The site on this target is an exposed stretch of strands and loops where several kinds of chemistry sit side by side. Greasy and aromatic side chains ask to be covered by nonpolar groups, while histidines, threonines, acids and arginines lie among them and ask for hydrogen bonds or opposite charges. A binder has to satisfy both demands with one surface.

The target is S-adenosylmethionine decarboxylase from Deinococcaceae, an enzyme of polyamine synthesis. The binder is a 64-residue minibinder. Everything said here about structure and binding comes from computation; none of it has been measured at the bench.

Target sequence: MTGFADYGLAEGGRWVAEIYGCDFATIENLEVVKEAMTTAVVELGSDPATIHSVFHKFEPQGLSGSVMSPVALVTIHTWPEDNASATLDLYFYRSNVNPEAVIRKLTAAFGAQDTDHYHLWRGARRERNADGTLKELPHGGQDK

Starting design: QSPKEILEELISEYSKKIQTEEDIVDFIKLLLKEFGPDNDENREILQLATDFIIDLYERVKKKQ

Structure prediction before any mutation:
């Protein structure tokens, strides 16, 4: 079980998702992508009035963008020409919200057929061992 | 000058200038303008810049 519910000492986390086989028309549509990512940022606990977004649509295809609030930052880069793929990067602060549920809903909205994902705990206050070295983080920068 | 070198110079220039969320938004706009032409190298550069944007965001958030 690698869910985000157990943050341990961390102040938040980062989730990176590589998604493939998305719905081409969806990931090419800037307004659809922007709306989906804005919804994700709200679901991560953001006040809609605090949200900023920036997007760029490439020609002939592909887009990059970010949606930001005081509690979350979500970034996307798409490669529709390369197996309708995208990279999603979610950075968030500790809250009662399960970010895995938000991420899964977001990737489903893009029609992803395959997903690889990784998560990292961030902002942990690390204690020291008796020899002065830092104690290991609870998850140690988990692979997958 | 390569796109990676341009990104490194932008990071160096802006790392201490960015103080607010609005500054981060402006910096992202600058990156998208600088690396907006569609080619594989520019897309990869924008993806690499994501780590720096996250570090800026974390730094600004800790001040608030």
């Amino acid at each position: 079980m690698t869910g985000f519910a157990d943050y341990g000492l961390a102040e938040g986390g980062r989730w990176v998702a590589e998604i493939y086989g998305c719905d081409f028309a969806t990931i090419e549509n800037l307004e659809v992508v922007k709306e989906a990512m804005t919804t994700a940022v709200v679901e991560l606990g953001s006040d809609p009035a605090t949200i900023h977004s920036v997007f760029h649509k490439f020609e002939p295809q592909g887009l990059s963008g970010s949606v930001m609030s005081p509690v979350a930052l979500v970034t996307i880069h798409t490669w529709p020409e390369d197996n309708a793929s995208a990279t999603l990067d979610l950075y968030f602060y500790r809250s009662n919200v399960n970010p895995e549920a938000v991420i899964r809903k977001l990737t489903a909205a893009f029609g992803a057929q395959d997903t690889d994902h990784y998560h990292l705990w961030r902002g942990a206050r690390r204690e020291r061992n008796a020899d002065g070295t830092l104690k290991e983080l609870p998850h140690g920068g988990q692979d997958k | 000058q390569s796109p990676k070198e341009i990104l490194e110079e932008l990071i160096s220039e802006y790392s201490k200038k960015i103080q607010t969320e609005e500054d981060i938004v402006d910096f992202i706009k600058l990156l998208l303008k600088e690396f907006g032409p569609d080619n594989d190298e520019n897309r990869e550069i924008l993806q690499l810049a994501t780590d720096f944007i996250i570090d800026l965001y974390e730094r600004v958030k800790k001040k608030q």

In the starting model, helices 2 and 3 of the binder do the touching. From helix 2, Glu21, Ile24, Val25, Ile28, Lys29 and Leu32 run along target residues Met68, Pro70, His52, Val54 and His56. From helix 3, Leu46 meets the target's Phe58, Tyr57 lies among Met68, Ala72, Leu73, Tyr91 and Tyr93, and Arg43, Asp51, Asp55 and Glu58 form salt bridges with target Glu81, Arg14 and Arg122. Each design below is compared with the running best, which at first is this one.

## Design 1: Lys61→Val

The binder with Lys61→Val, near the end of helix 3, is predicted to bind the target more avidly than the running best. Lysine and valine both rest against the target's Pro70 and Tyr93, and the binder's neighboring Lys62 now reaches Tyr93 too. A likely reason is that a nonpolar side chain suits proline and tyrosine better than a charged one. Val61 is carried forward.

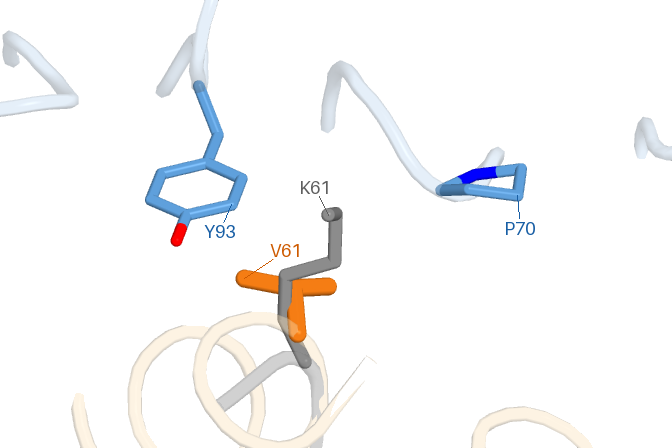
Lys61→Val beside target residues Pro70 and Tyr93, with the old side chain gray, the new one orange and the target's residues blue. These views use one predicted model apiece and draw its polar contacts as dashes; the text goes by what most predictions agree on, which may be fewer bonds.

## Design 2: Asn42→Gly

When Asn42→Gly is applied, near the start of helix 3, contact with the target is expected to strengthen. Asn42 has no lasting contact with the target, and Gly42 only grazes Phe58. The larger changes are next door: the binder's Asn39 now meets Phe58, and its side chain hydrogen-bonds to the backbone of target Glu59 and Gln61. Tyr57 gives up a bond to the backbone of Pro70. The smaller residue may let the loop settle closer, though this is only an inference. Gly42 joins the running best.

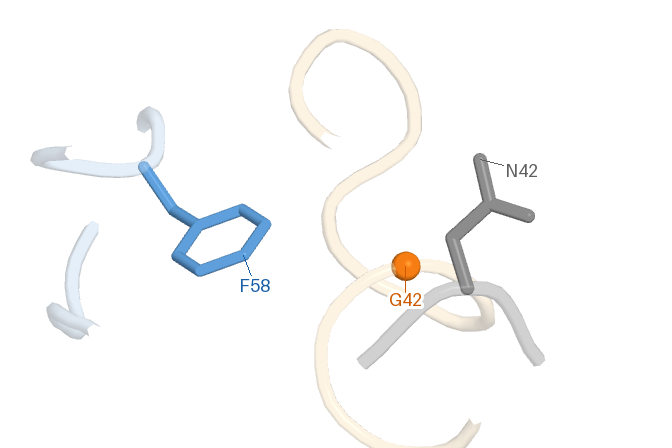
Asn42→Gly beside target residue Phe58.

## Design 3: Leu46→Gln

Judged against the running best, Leu46→Gln, in helix 3, is predicted to confer diminished binding to the target. Leu46 lies against the target's Phe58; Gln46 turns to His77 instead, touching it and hydrogen-bonding to it. Binder residues Leu32 and Pro37 pick up contacts, but Glu21 loses Pro70, and Asn39 loses Phe58 and its bond to the backbone of Glu59. The new hydrogen bond probably does not repay the lost nonpolar contact with Phe58. Leu46 stays.

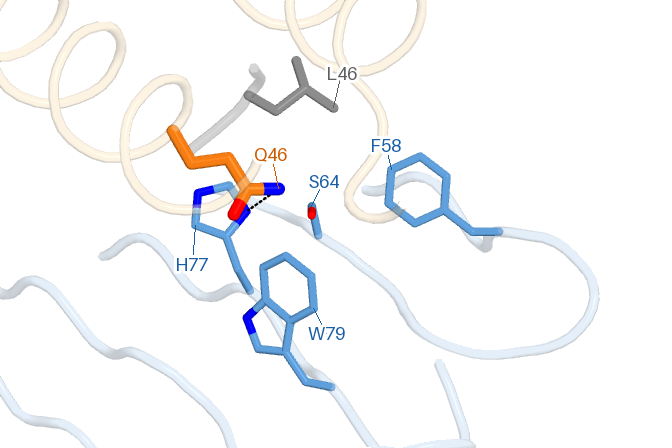
Leu46→Gln beside target residues Phe58, Ser64, His77 and Trp79.

## Design 4: Glu21→Lys

The predicted outcome of Glu21→Lys, at the start of helix 2, is a loss of binding to the target. Glu21 touches only Pro70 of the target, whereas Lys21 touches His52, Met68, Ser69 and Pro70, and the binder's Tyr57 regains its hydrogen bond to the backbone of Pro70. By contacts alone this looks like an improvement, so they do not explain the result. Glu21 stays.

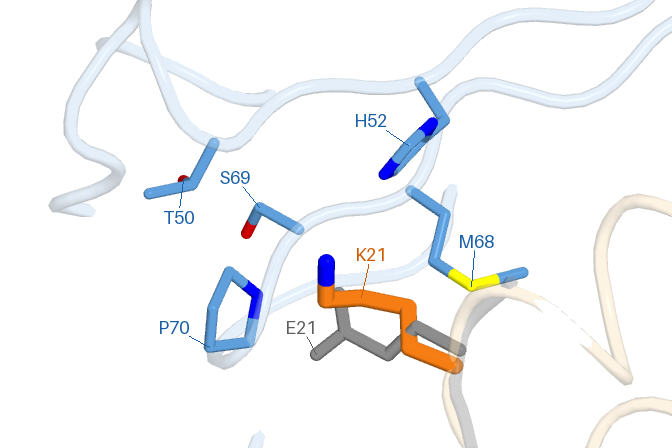
Glu21→Lys beside target residues Thr50, His52, Met68, Ser69 and Pro70.

## Design 5: Leu46→Ala

Introducing Leu46→Ala into the binder is predicted to decrease its affinity for the target. This is the helix 3 position that faces Phe58. Ala46 leaves Phe58 and lies against His77 and Trp79, while the whole binder shifts in the model. Ile28 and Leu32 find new neighbors around target Ser64, Gly65 and Ser66, but Leu32 loses His56, Glu21 loses Pro70 and Asn39 loses Phe58. Alanine is probably too small to hold the place that leucine fills. The running best is unchanged.

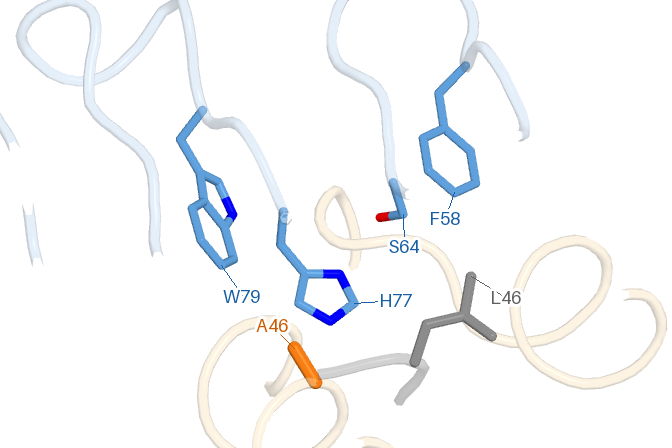
Leu46→Ala beside target residues Phe58, Ser64, His77 and Trp79.

## Design 6: Leu32→Ile

The binder with Leu32→Ile, in helix 2, should bind the target more avidly than the running best, according to the model. Leu32 rests against the target's Val54 and His56; Ile32 keeps only His56, and Asn39 loses Phe58. The contact list shrinks while the prediction improves, so the contacts do not account for the gain. Both side chains are nonpolar and equal in size, differing only in where they branch. Ile32 is carried forward.

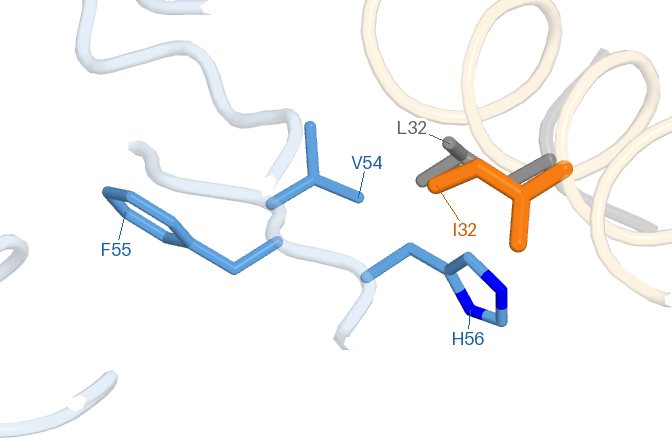
Leu32→Ile beside target residues Val54, Phe55 and His56.

## Design 7: Arg43→Phe + Gln47→Glu + Tyr57→Ile

When Arg43→Phe + Gln47→Glu + Tyr57→Ile is applied, all in helix 3, contact with the target is predicted to weaken greatly. In the running best, Arg43 lies against Phe58 and Trp79 and forms a salt bridge with Glu81. Gln47 touches His77 and hydrogen-bonds to Thr87. Tyr57 sits among Met68, Ser69, Ala72, Leu73 and Tyr91 and bonds to the backbone of Ser69, Val71 and Ala72. The model gives no reliable placement for the new binder, so new contacts cannot be read. Phenylalanine cannot keep the salt bridge, nor isoleucine the hydrogen bonds, but the three substitutions came together and the blame cannot be divided here. None is kept.

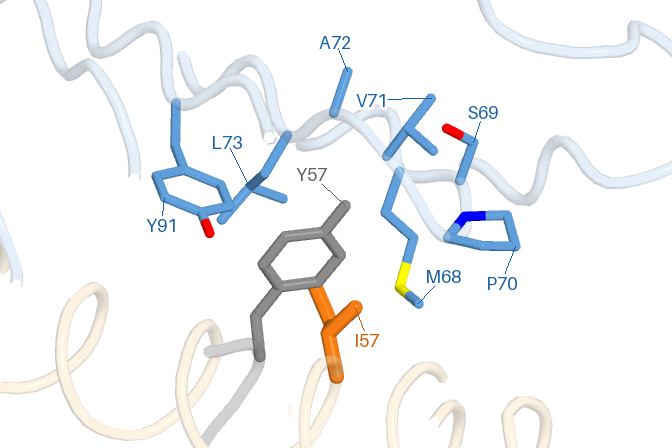
Tyr57→Ile beside target residues Met68, Ser69, Pro70, Val71, Ala72, Leu73 and Tyr91.

## Design 8: Gly36→His

Judged against the running best, Gly36→His, at the end of helix 2, is predicted to confer much weaker binding to the target. The backbone of Gly36 hydrogen-bonds to the target's His56. His36 makes no lasting contact, and Asn39 loses its bonds to the backbone of Glu59 and Gln61; Pro37 gains only Phe58. The added side chain probably crowds a spot where glycine has none. Gly36 stays.

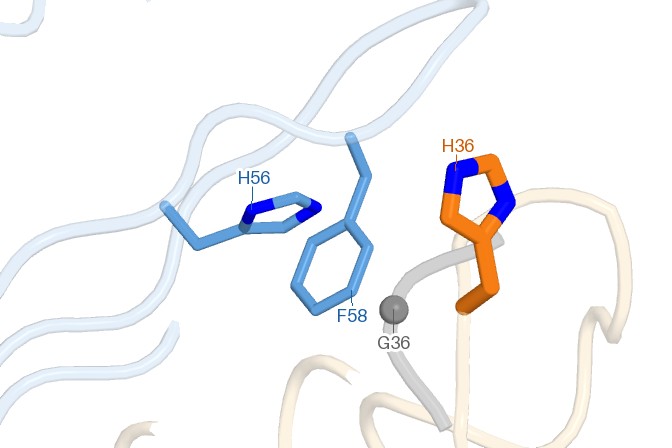
Gly36→His beside target residues His56 and Phe58.

## Design 9: Gln47→Glu

The predicted outcome of Gln47→Glu, in helix 3, is no real change in binding to the target. Gln47 touches His77 and hydrogen-bonds to Thr87. Glu47 does the same and also meets Trp79. The two side chains are close in size, which probably explains why the contacts survive the added charge. It also suggests that the heavy loss in the earlier triple substitution came mainly from Arg43→Phe, Tyr57→Ile or both. Gln47 stays for now.

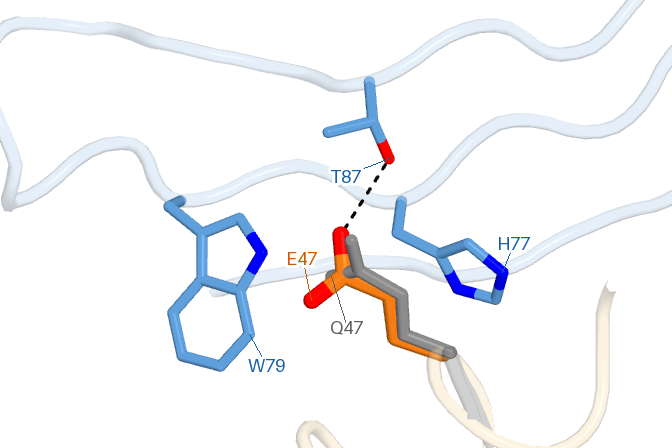
Gln47→Glu beside target residues His77, Trp79 and Thr87.

## Design 10: Ile24→Ala

Introducing Ile24→Ala into the binder is predicted to decrease its affinity for the target sharply. Ile24, in helix 2, rests against the target's Met68, and Ala24 makes no lasting contact. Gln47 also loses its hydrogen bond to Thr87, while Asn39 gains Phe58 and Ile54 gains Leu73. The likeliest reason is that alanine is too short to cover Met68. Ile24 stays.

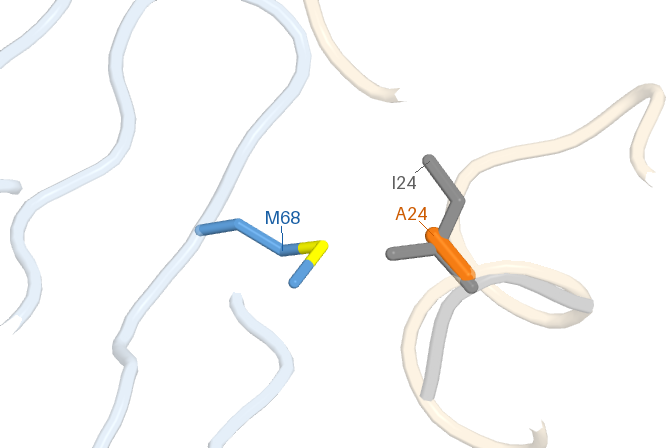
Ile24→Ala beside target residue Met68.

## Design 11: Thr50→His

The binder with Thr50→His, in the middle of helix 3, is predicted to bind the target far less avidly than the running best. Thr50 touches Thr75 and Asp89 and hydrogen-bonds to His77. His50 touches the same two residues but bonds to Asp89 instead of His77, and the binder's Ile54 loses Asp89. Arg43 and Asn39 each gain a contact elsewhere. Histidine is much larger than threonine, and probably fits this spot poorly. Thr50 stays.

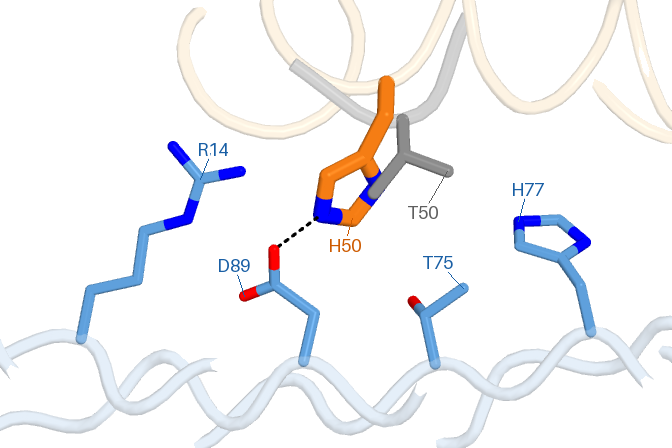
Thr50→His beside target residues Arg14, Thr75, His77 and Asp89.

## Design 12: Leu46→Ile

When Leu46→Ile is applied, again at the helix 3 position facing Phe58, contact with the target is expected to persist essentially unchanged. Leu46 touches Phe58 and Ser64 in the running best; Ile46 keeps Phe58 and drops Ser64. Isoleucine matches leucine in size and greasiness, which probably preserves the contact that glutamine and alanine both lose. Leu46 stays.

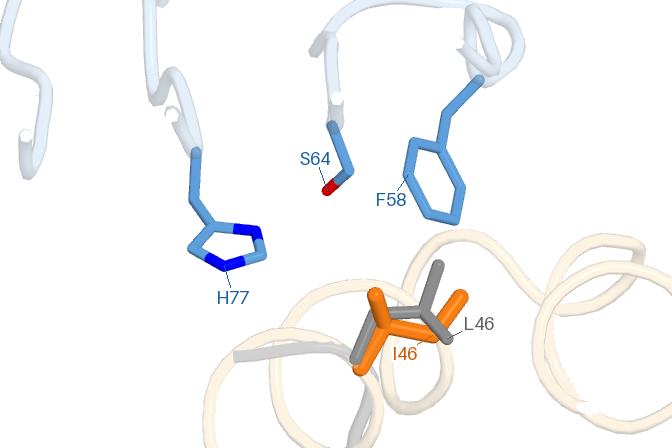
Leu46→Ile beside target residues Phe58, Ser64 and His77.

## Design 13: Lys29→Met

Judged against the running best, Lys29→Met, in helix 2, is predicted to confer diminished binding to the target. Both side chains lie against Val54, so the direct contact does not explain the loss. Changes elsewhere may matter: the backbone bond from Gly36 to His56 disappears, Thr50 loses Thr75 and Ile54 loses Asp89, while Asn39 gains Phe58. Lys29 stays.

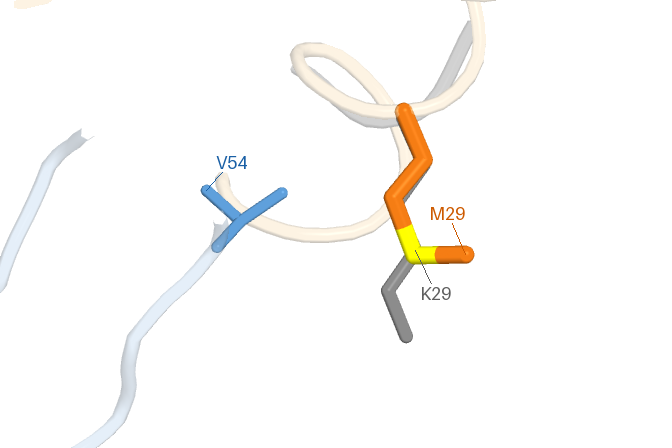
Lys29→Met beside target residue Val54.

## Design 14: Ile24→Thr

The predicted outcome of Ile24→Thr, back in helix 2 opposite Met68, is a loss of binding to the target. Thr24 still touches Met68, as Ile24 does, and Asn39 gains Phe58. Threonine is smaller and more polar than isoleucine, so it probably covers the greasy methionine less well. Ile24 stays.

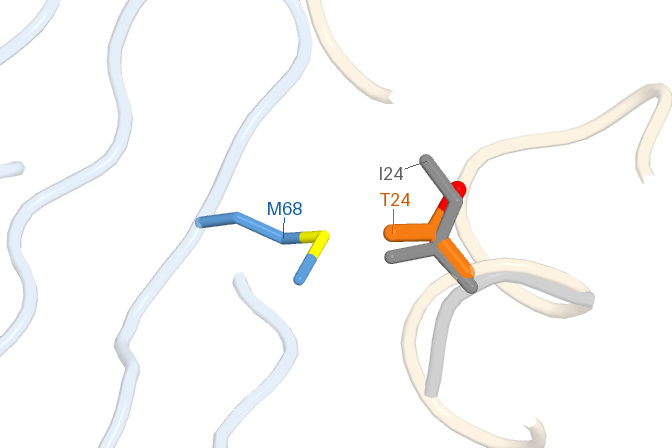
Ile24→Thr beside target residue Met68.

## Design 15: Gly36→Met

Introducing Gly36→Met into the binder is predicted to decrease its affinity for the target. As with histidine at this end of helix 2, the backbone hydrogen bond to His56 is lost and the new side chain finds no lasting contact. Val25 gains Val54, and Thr50 loses Thr75. A polar ring and a flexible nonpolar chain both fare badly, so bulk itself is the probable problem. Gly36 stays.

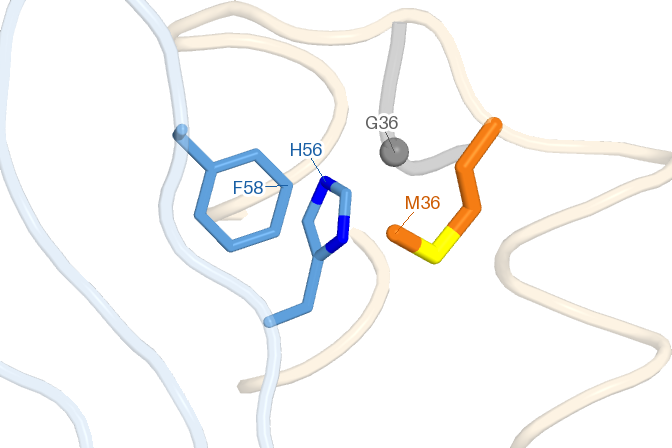
Gly36→Met beside target residues His56 and Phe58.

## Design 16: Val25→Ala

The binder with Val25→Ala, in helix 2, is predicted to bind the target about as avidly as the running best. Val25 lies against His52 and Met68. Ala25 touches these and Val54 only lightly, and the binder's Tyr57 loses Met68. The smaller side chain seems to be tolerated, perhaps because valine contributes little here. Val25 stays.

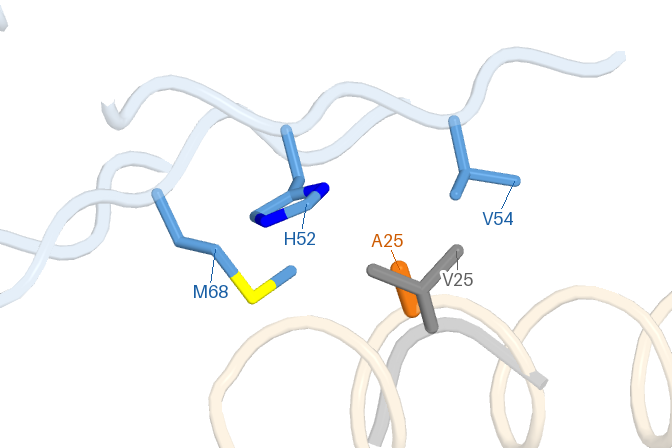
Val25→Ala beside target residues His52, Val54 and Met68.

## Design 17: Asn39→Pro + Asp40→Ile + Gln47→Glu

When Asn39→Pro + Asp40→Ile + Gln47→Glu is applied, contact with the target is predicted to strengthen. Asn39, in the loop before helix 3, touches Glu59 and Pro60 and bonds to the backbone of Glu59 and Gln61. Pro39 gives up those bonds but lies against Phe58, Glu59 and Pro60. Asp40 has no lasting contact, and Ile40 skims Trp79 and Glu81. Glu47 keeps His77 and the bond to Thr87, while Arg43 now bonds to the backbone of Gln61 and Thr78. Added nonpolar surface near Phe58 and Trp79 may help. Gln47→Glu alone made no real difference, which points to the loop pair, but their shares cannot be separated. All three are carried forward.

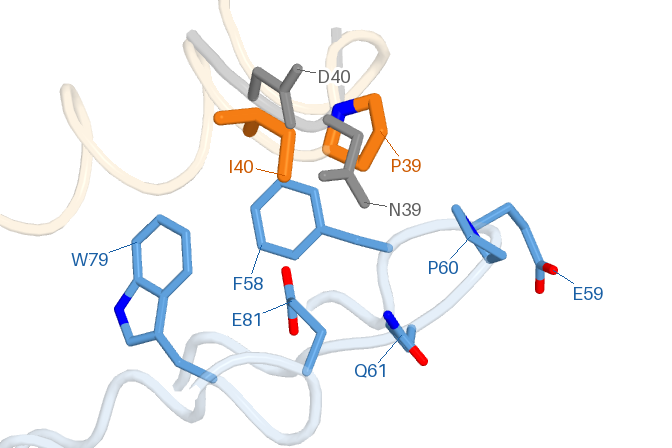
Asn39→Pro + Asp40→Ile beside target residues Phe58, Glu59, Pro60, Gln61, Trp79 and Glu81.

## The overall best

The last design is the overall best, and its predicted binding is far stronger than that of the starting design. It carries Leu32→Ile, Asn39→Pro, Asp40→Ile, Asn42→Gly, Gln47→Glu and Lys61→Val.

Final design: QSPKEILEELISEYSKKIQTEEDIVDFIKLLIKEFGPDPIEGREILELATDFIIDLYERVVKKQ

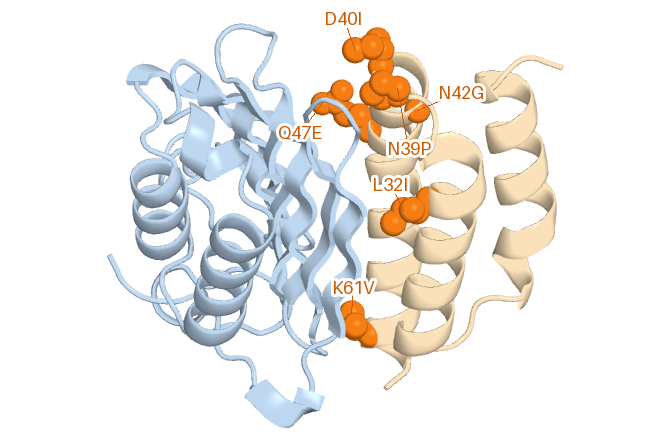
The whole final complex, with the target pale blue, the binder pale orange and the side chains that differ from the start shown as orange spheres.

## What this target wants from a binder

The predictions favor a two-helix face with greasy contacts set among polar ones. In helix 2, position 24 needs a full-sized nonpolar side chain against Met68: isoleucine outranks both threonine and alanine. Position 32 favors isoleucine over leucine beside His56, for reasons the contacts leave open. Position 36 should stay glycine, since both larger residues tried there lose the bond to His56. Lysine is disfavored at 21 and methionine at 29, without a clear cause, while 25 accepts valine or alanine.

In helix 3, position 46 wants leucine or isoleucine against Phe58, not glutamine or alanine. Position 50 favors compact threonine over histidine, 47 accepts glutamine or glutamate, and 61 favors valine over lysine against Pro70 and Tyr93. Arg43 and Tyr57 have rich contacts worth keeping, although they were replaced only together, so the importance of each is unproven. Asp51, Ile54 and Glu58 also meet the target in the final model, but were never varied.

Around the loop, glycine at 42 is favored over asparagine, and proline at 39 with isoleucine at 40 looks helpful as a pair. What to avoid is bulk at 36 and 50, and small or polar side chains where Met68 and Phe58 need cover. A longer contact list is not a safe guide by itself: Lys21 gains contacts and is predicted to bind worse, while Ile32 loses some and is predicted to bind better.